# Substitutions in a minibinder against LptC

The target is the LPS export ABC transporter periplasmic protein LptC, from Bdellovibrionota.

Target sequence: MIYYIFKNQIFSIFLSMAHLTAITFPERITDYVGGTEGDFKIYELNKRRSLVFEPKRKEIDCNFILFEKDAKYYFNIKYSDELASQDIEIKYAEACNLYSLITDKKEYQLFECPKSILFVNKTKSKVRVNGQDFLDRAFLSKGPPIFLNEKLIYHKGITYD

Starting binder sequence: MKVVILKMGNKYRAWIFDEEDDKEVKVKVLSVDDSDDDVVTAVVIFKGKEVTVTIRKDPKQNN

Co-folded model of the target and the binder:
Amino acid sequence: MIYYIFKNQIFSIFLSMAHLTAITFPERITDYVGGTEGDFKIYELNKRRSLVFEPKRKEIDCNFILFEKDAKYYFNIKYSDELASQDIEIKYAEACNLYSLITDKKEYQLFECPKSILFVNKTKSKVRVNGQDFLDRAFLSKGPPIFLNEKLIYHKGITYD
Amino acid sequence: MKVVILKMGNKYRAWIFDEEDDKEVKVKVLSVDDSDDDVVTAVVIFKGKEVTVTIRKDPKQNN
């Protein structure tokens, strides 16, 4: 599973009692903090480029902050047998300061810049975009296909109805 | 102060990331000058004050 993360956007990481969850970051981790005693155990691997989470219970829902040399990233650690992966690779994505409208639908809008997509939810309900839940808006990578509630809406510059 | 501007034809919306409070704040856009190829200049209301923000456009080609 590959996650594209943005500095100013919180991403959920899902754990399962059925397996360990290994997460590999693009850069070395300088520090991290999150969870409470009894949530999970963390193992550091690959000279602090990888963290392995061993969940200890199913009632996990906590903040997690990861520090690198020049950045910090915000995660939520949650439990889900459905959404959890054994192996996660993190890649960095960049937001822009100016986005232009490329799709305007009843339920959502898409905006584009050279580096990324901005998704805007027009409904009153939480929606799932590429395995992450959003109520309002989200920055999204252009590289992978974008699925809104399992329906393809964007891939490689092409918008879908 | 970081700003995200959404261009919708002739209309604009904007958010400012407030670095002191670590959150995004929706702002009222008074004007936007998008005529320059390299920058966008916007005048917005932020925390009750008129603020002029200049944002560099992303390049279309590698330099």

All structures and outcomes described here come from computation, and none has been measured.

1. Following D22S, the complex with the target is predicted to be about as stable as before. Binder position 22, in strand 3, makes no lasting contact with the target as either aspartate or serine, so the negative charge appears dispensable. The starting design remains the baseline.

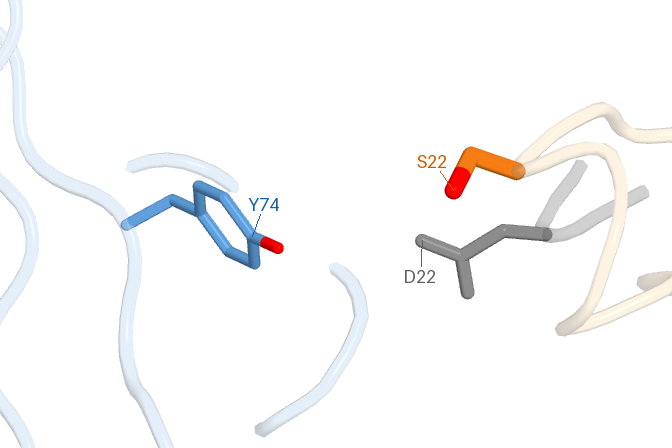
D22S with target Tyr74, showing the old side chain in gray, the new one in orange and the target in blue. These views use one predicted model apiece and draw its polar contacts as dashes; the description keeps to bonds found in a majority of the models.

2. The binder bearing W15Q is predicted to hold the target less well than the baseline does. Trp15, in binder strand 2, lies against target Arg137, and an indole ring is a natural partner for an arginine side chain. The glutamine variant cannot be placed reliably on the target, so the loss of this contact is only a possible cause.

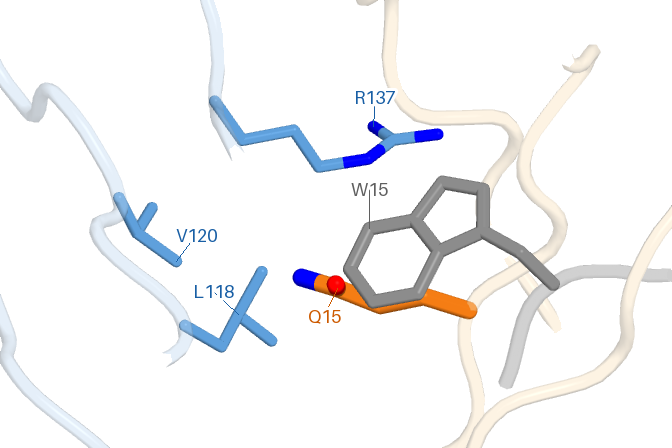
W15Q with target Leu118, Val120 and Arg137.

3. E24D brings no appreciable change in predicted binding. Glu24, in binder strand 3, forms a salt bridge with target Arg137. Aspartate is one methylene shorter, but it keeps the bridge and also rests against the arginine. In this setting either acid seems able to reach, and the baseline retains glutamate.

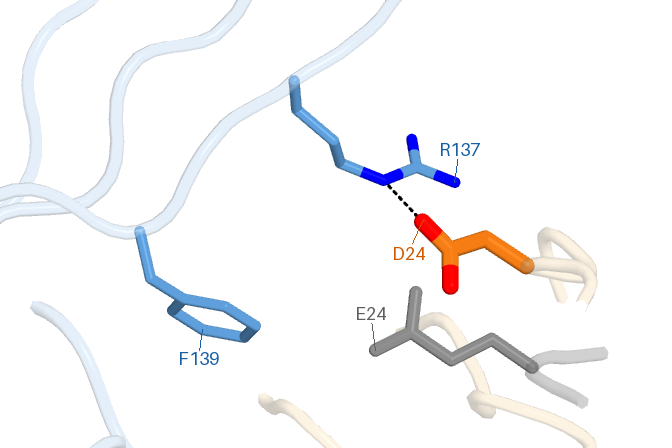
E24D with target Arg137 and Phe139.

4. Versus the baseline, the D58G variant is expected to be an equally good binder. The binder's loop residue Asp58 touches target Cys96, Pro114 and Lys115, forming a salt bridge with the lysine. Glycine gives up these contacts, while binder Lys57 comes against target Leu98 and binder Pro59 against Lys115. The neighbours may offset the loss. The baseline is unchanged.

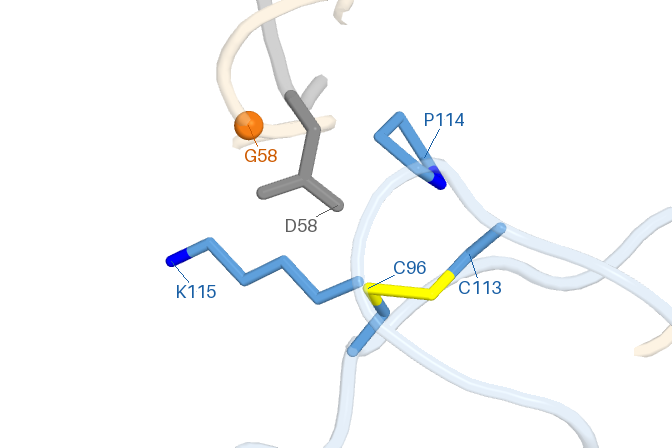
D58G with target Cys96, Cys113, Pro114 and Lys115.

5. V4L greatly improves predicted binding. Position 4, in binder strand 1, meets target Tyr99 as either valine or leucine. Leucine extends farther from the backbone and plausibly fits the aromatic ring more closely, although the contacts alone do not account for so large a gain. Binder Trp15 loses its contact with target Arg137, which suggests that this contact is not essential. The variant becomes the baseline.

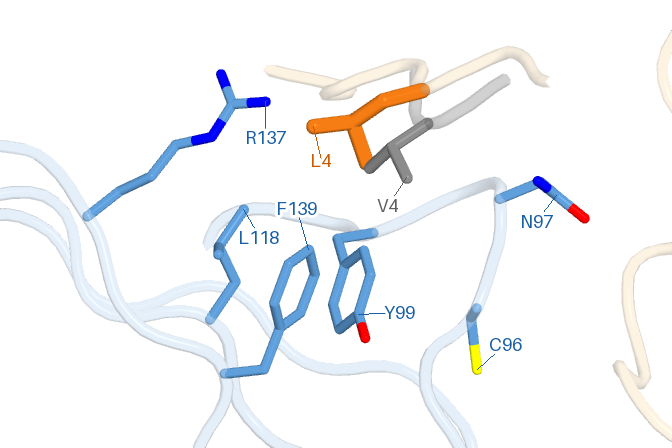
V4L with target Asn97, Tyr99, Leu118 and Arg137.

6. With N62S, the modelled complex is about as stable as the baseline. Asn62, in the loop at the binder's C-terminus, has no persistent partner on the target, and serine only grazes target Ile2 and Tyr4. So peripheral a position probably contributes little with either polar side chain. The substitution is not kept.

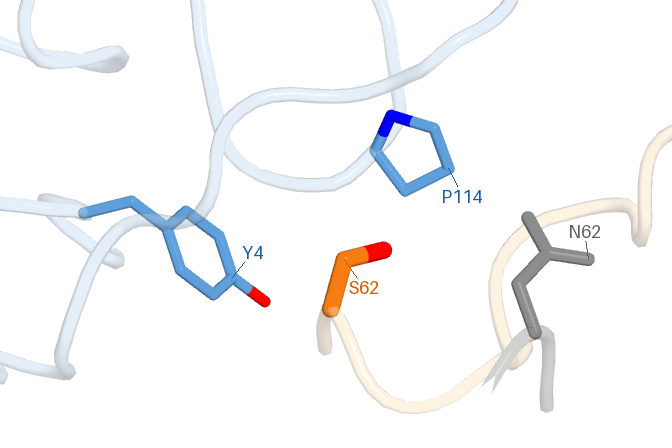
N62S with target Tyr4 and Pro114, the old binder superimposed on the new pose.

7. The binder carrying E24S sticks to the target less well than the baseline in the prediction. The salt bridge from binder Glu24 to target Arg137 gives way to a glancing contact. Serine is short and neutral, whereas the aspartate tolerated in variant 3 keeps the carboxylate, so the missing charge pair is the likely cause.

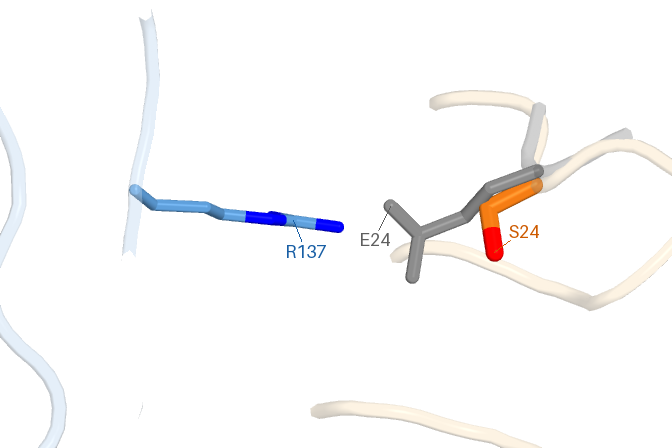
E24S with target Arg137, the old binder superimposed on the new pose.

8. Against the baseline, the I5Q variant is predicted to be by far the weaker binder. Ile5, in binder strand 1, makes main-chain hydrogen bonds with target Asn97 and Tyr99, as strands do in a β-sheet, and its side chain lies against target Leu98. No dependable arrangement of the complex emerges for glutamine. Replacing a nonpolar, strand-favoring residue with a flexible amide may disturb both the packing and the pairing.

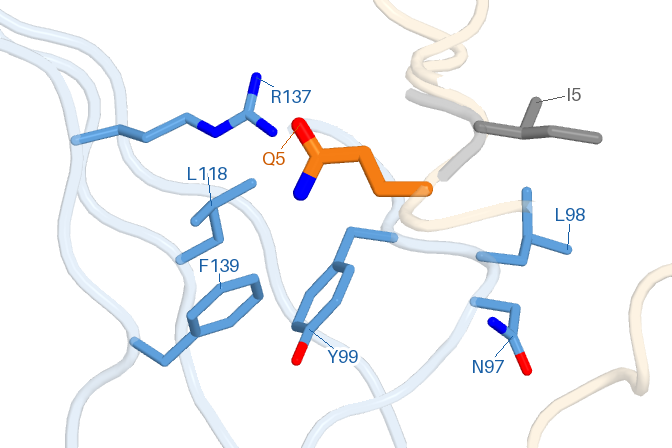
I5Q with target Asn97, Leu98 and Tyr99, the variant superimposed on the earlier design's pose.

9. M8W weakens computed binding. Met8, farther along binder strand 1, contacts target Leu101 and Phe111, whereas tryptophan retains only Leu101. Both side chains are hydrophobic, but the broad, rigid indole may be harder to accommodate than the flexible methionine. The baseline keeps Met8.

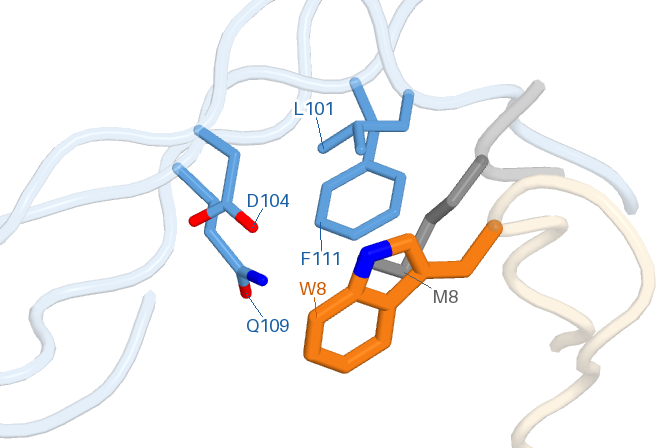
M8W with target Leu101, Asp104, Gln109 and Phe111.

10. Following L4W, the complex is predicted to be much less stable. Binder Leu4 sits against target Tyr99, but tryptophan leaves that ring and meets target Asn97 and Arg137 instead. Taken with V4L, this suggests an optimum in size and shape: leucine suits the site better than valine, while tryptophan seems too bulky to occupy the same place.

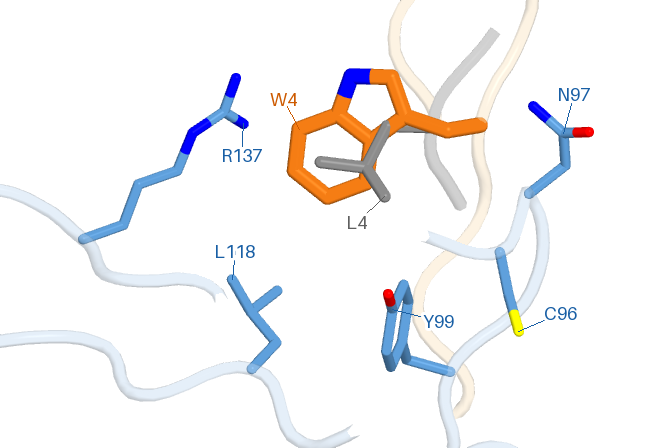
L4W with target Asn97, Tyr99, Leu118 and Arg137.

11. The binder bearing M8S is expected to hold the target about as well as the baseline does. Serine keeps the contact with target Leu101 and loses Phe111, while binder Arg13 gains a hydrogen bond to target Gln109. Tryptophan also loses Phe111, so that loss alone does not decide the outcome. The new bond may compensate, or a small residue may simply be easier to fit. Met8 stays.

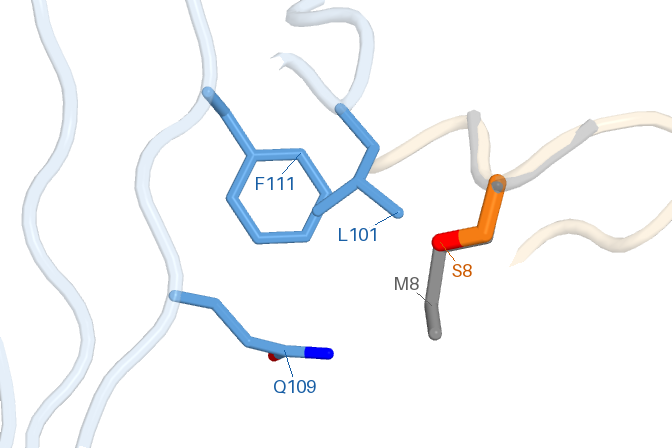
M8S with target Leu101, Gln109 and Phe111.

12. P59G gives a better binder in the prediction. The binder's loop residue Pro59 rests on target Cys96, while glycine merely brushes Ala95, Cys96 and Asn97. Nearby, binder Arg56 gains a backbone hydrogen bond to target Asn97, and binder Lys57 pairs its main chain with those of Asn97 and Leu98, although binder Val3 loses its backbone bond to Asn97. Removing the proline ring probably frees the loop to settle along the target. This variant, which also carries V4L, becomes the baseline.

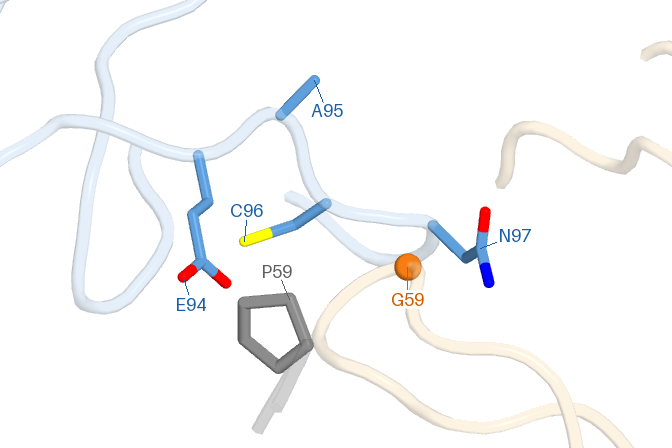
P59G with target Glu94, Ala95, Cys96 and Asn97.

13. Compared with the baseline, the R13M variant is predicted to bind about equally well. Arg13, in binder strand 2, only skims target Gln109, and methionine finds no regular partner. The contact between binder Val40 and target Leu98 also disappears. Neither interaction seems to carry much weight here, and the baseline stands.

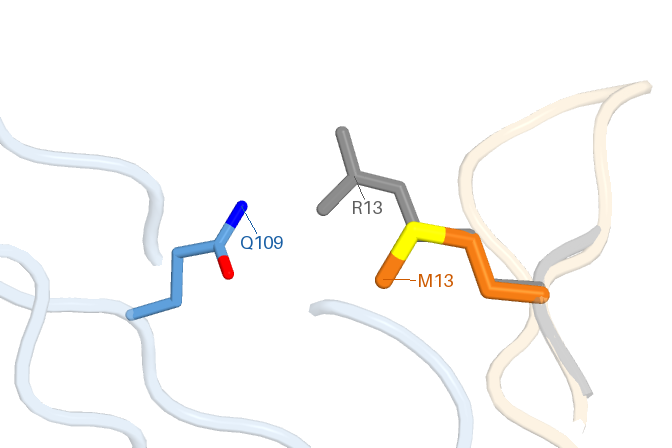
R13M with target Gln109.

14. I55A has essentially no effect on modelled binding. Position 55, in binder strand 6, touches target Asn97 as either isoleucine or alanine, and in the variant binder Val3 also meets Asn97. A large hydrocarbon side chain presumably gains little against this polar residue. The substitution is not carried forward.

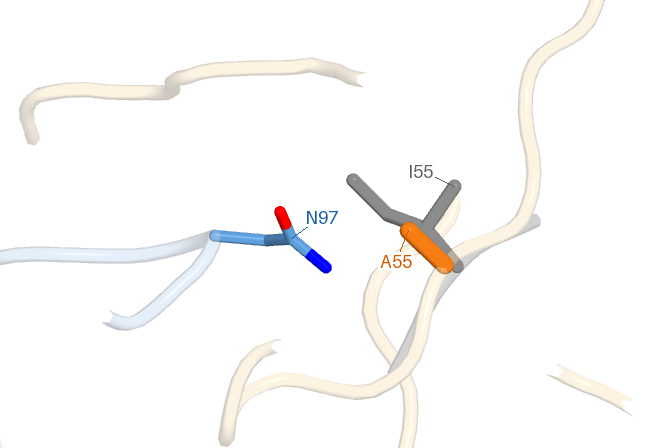
I55A with target Asn97.

15. After K57Y, the computed complex is less stable. The binder's loop residue Lys57 lies against target Leu98 and bonds through its main chain to Asn97 and Leu98. Tyrosine loses those bonds and scarcely reaches Leu98, and the bond from binder Arg56 to Asn97 goes too. Binder Val3 regains its bond to Asn97, binder Leu4 reaches target Leu118, and binder Lys60 no longer sits near the like charge of target Lys115. These changes apparently fail to make up for the lost loop pairing.

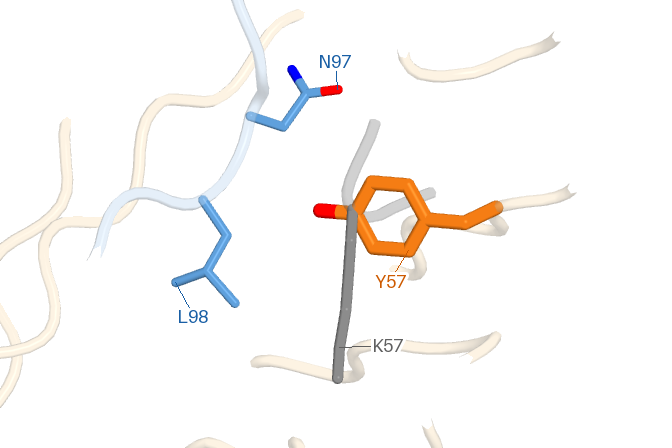
K57Y with target Asn97 and Leu98, the old binder superimposed on the new pose.

16. The binder with K7I is predicted to grip the target less well than the baseline does. Lys7, in binder strand 1, contacts target Ser100 and pairs its backbone with Tyr99 and Leu101. Isoleucine preserves the pairing but contacts target Leu98 in place of Ser100, and binder Arg56 and Lys57 lose their backbone bonds to the target. The branched side chain may compete with the loop for room beside Leu98.

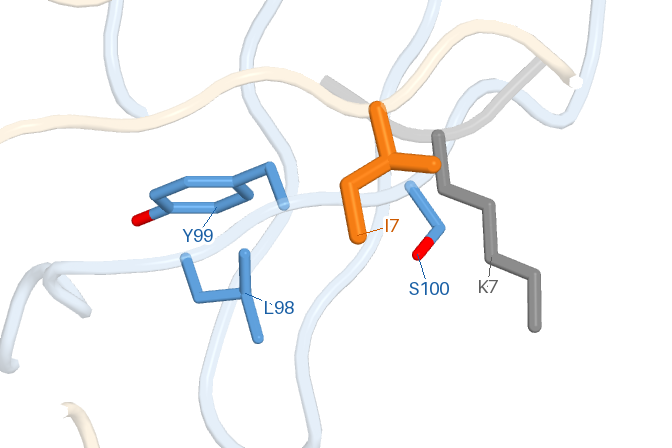
K7I with target Leu98, Tyr99 and Ser100.

17. E24D, now made alongside V4L and P59G, yields a worse predicted binder. Binder Asp24 keeps the salt bridge to target Arg137, but binder Arg56 and Lys57 lose their backbone bonds to the target. New hydrogen bonds, from binder Val3 to target Asn97 and from binder Gln61 to the backbone of target Ala95, do not appear to compensate. The same substitution is neutral in variant 3, where the loop pairing is absent from the outset. The shorter acid may therefore require a shift of the binder that this pairing cannot tolerate.

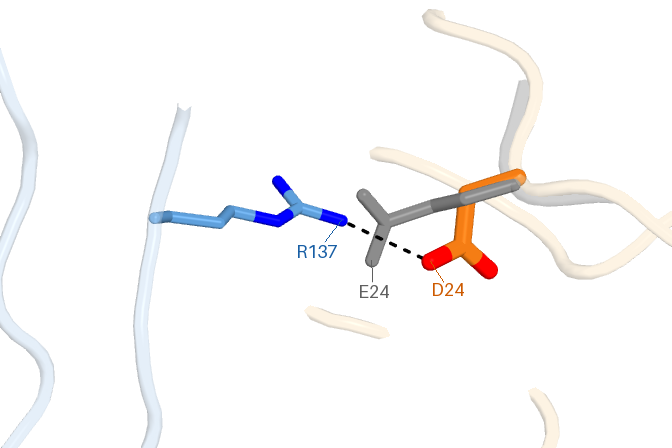
E24D with target Arg137, the old binder superimposed on the new pose.

18. Versus the baseline, the L6N variant is expected to be a far weaker binder. Leu6, in binder strand 1, nestles among target Tyr99, Phe111 and Leu118, whereas asparagine keeps only Phe111. Binder Arg56 and Lys57 again lose their backbone bonds, while others form from binder Val3 to target Asn97 and from binder Gly59 to target Lys115. Asparagine resembles leucine in outline, but its amide is costly to remove from water and probably ill suited to this hydrophobic patch.

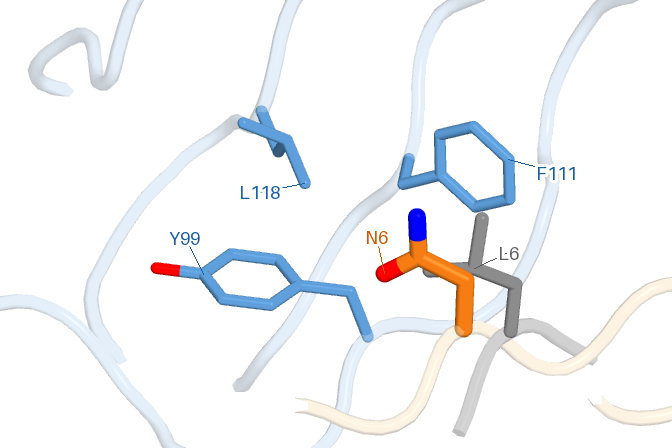
L6N with target Tyr99, Phe111 and Leu118.

The best design of the series carries V4L and P59G. It is predicted to bind far better than the starting design, and its interface is modelled with confidence.

Final binder sequence: MKVLILKMGNKYRAWIFDEEDDKEVKVKVLSVDDSDDDVVTAVVIFKGKEVTVTIRKDGKQNN

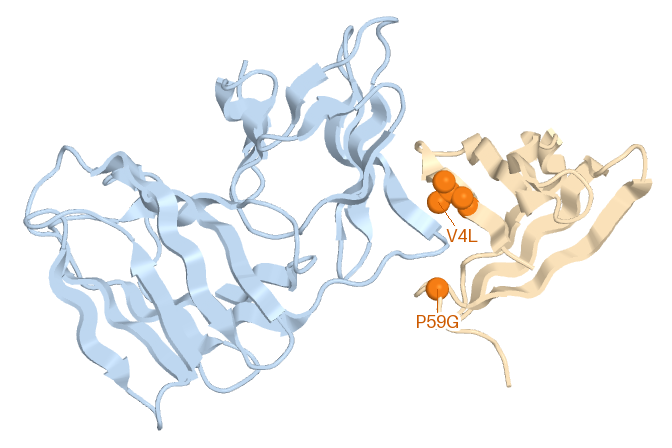
The final complex, with the target in pale blue, the binder in pale orange and the positions changed by V4L and P59G as orange spheres.

The predictions favor a binder whose first strand pairs, through the backbone at positions 5 and 7, with target Asn97, Tyr99 and Leu101. Medium-sized aliphatic side chains support this pairing: binder Leu4 against target Tyr99, Ile5 against target Leu98, and Leu6 among target Tyr99, Phe111 and Leu118. Around that core, the predictions favor lysine at binder position 7, glutamate at 24 to reach target Arg137, and glycine at 59, which appears to let the backbone of binder Arg56 and Lys57 engage the target at Asn97 and Leu98.

The largest predicted penalties come from polar amides at binder positions 5 and 6 and from tryptophan at 4. Isoleucine at 7, tryptophan at 8, glutamine at 15, serine at 24 and tyrosine at 57 are also disfavored, as is aspartate at 24 once the loop is paired. Position 8 accepts serine, and positions 13, 22, 55, 58 and 62 accept the substitutions tried, although tolerance in one baseline need not carry over to another.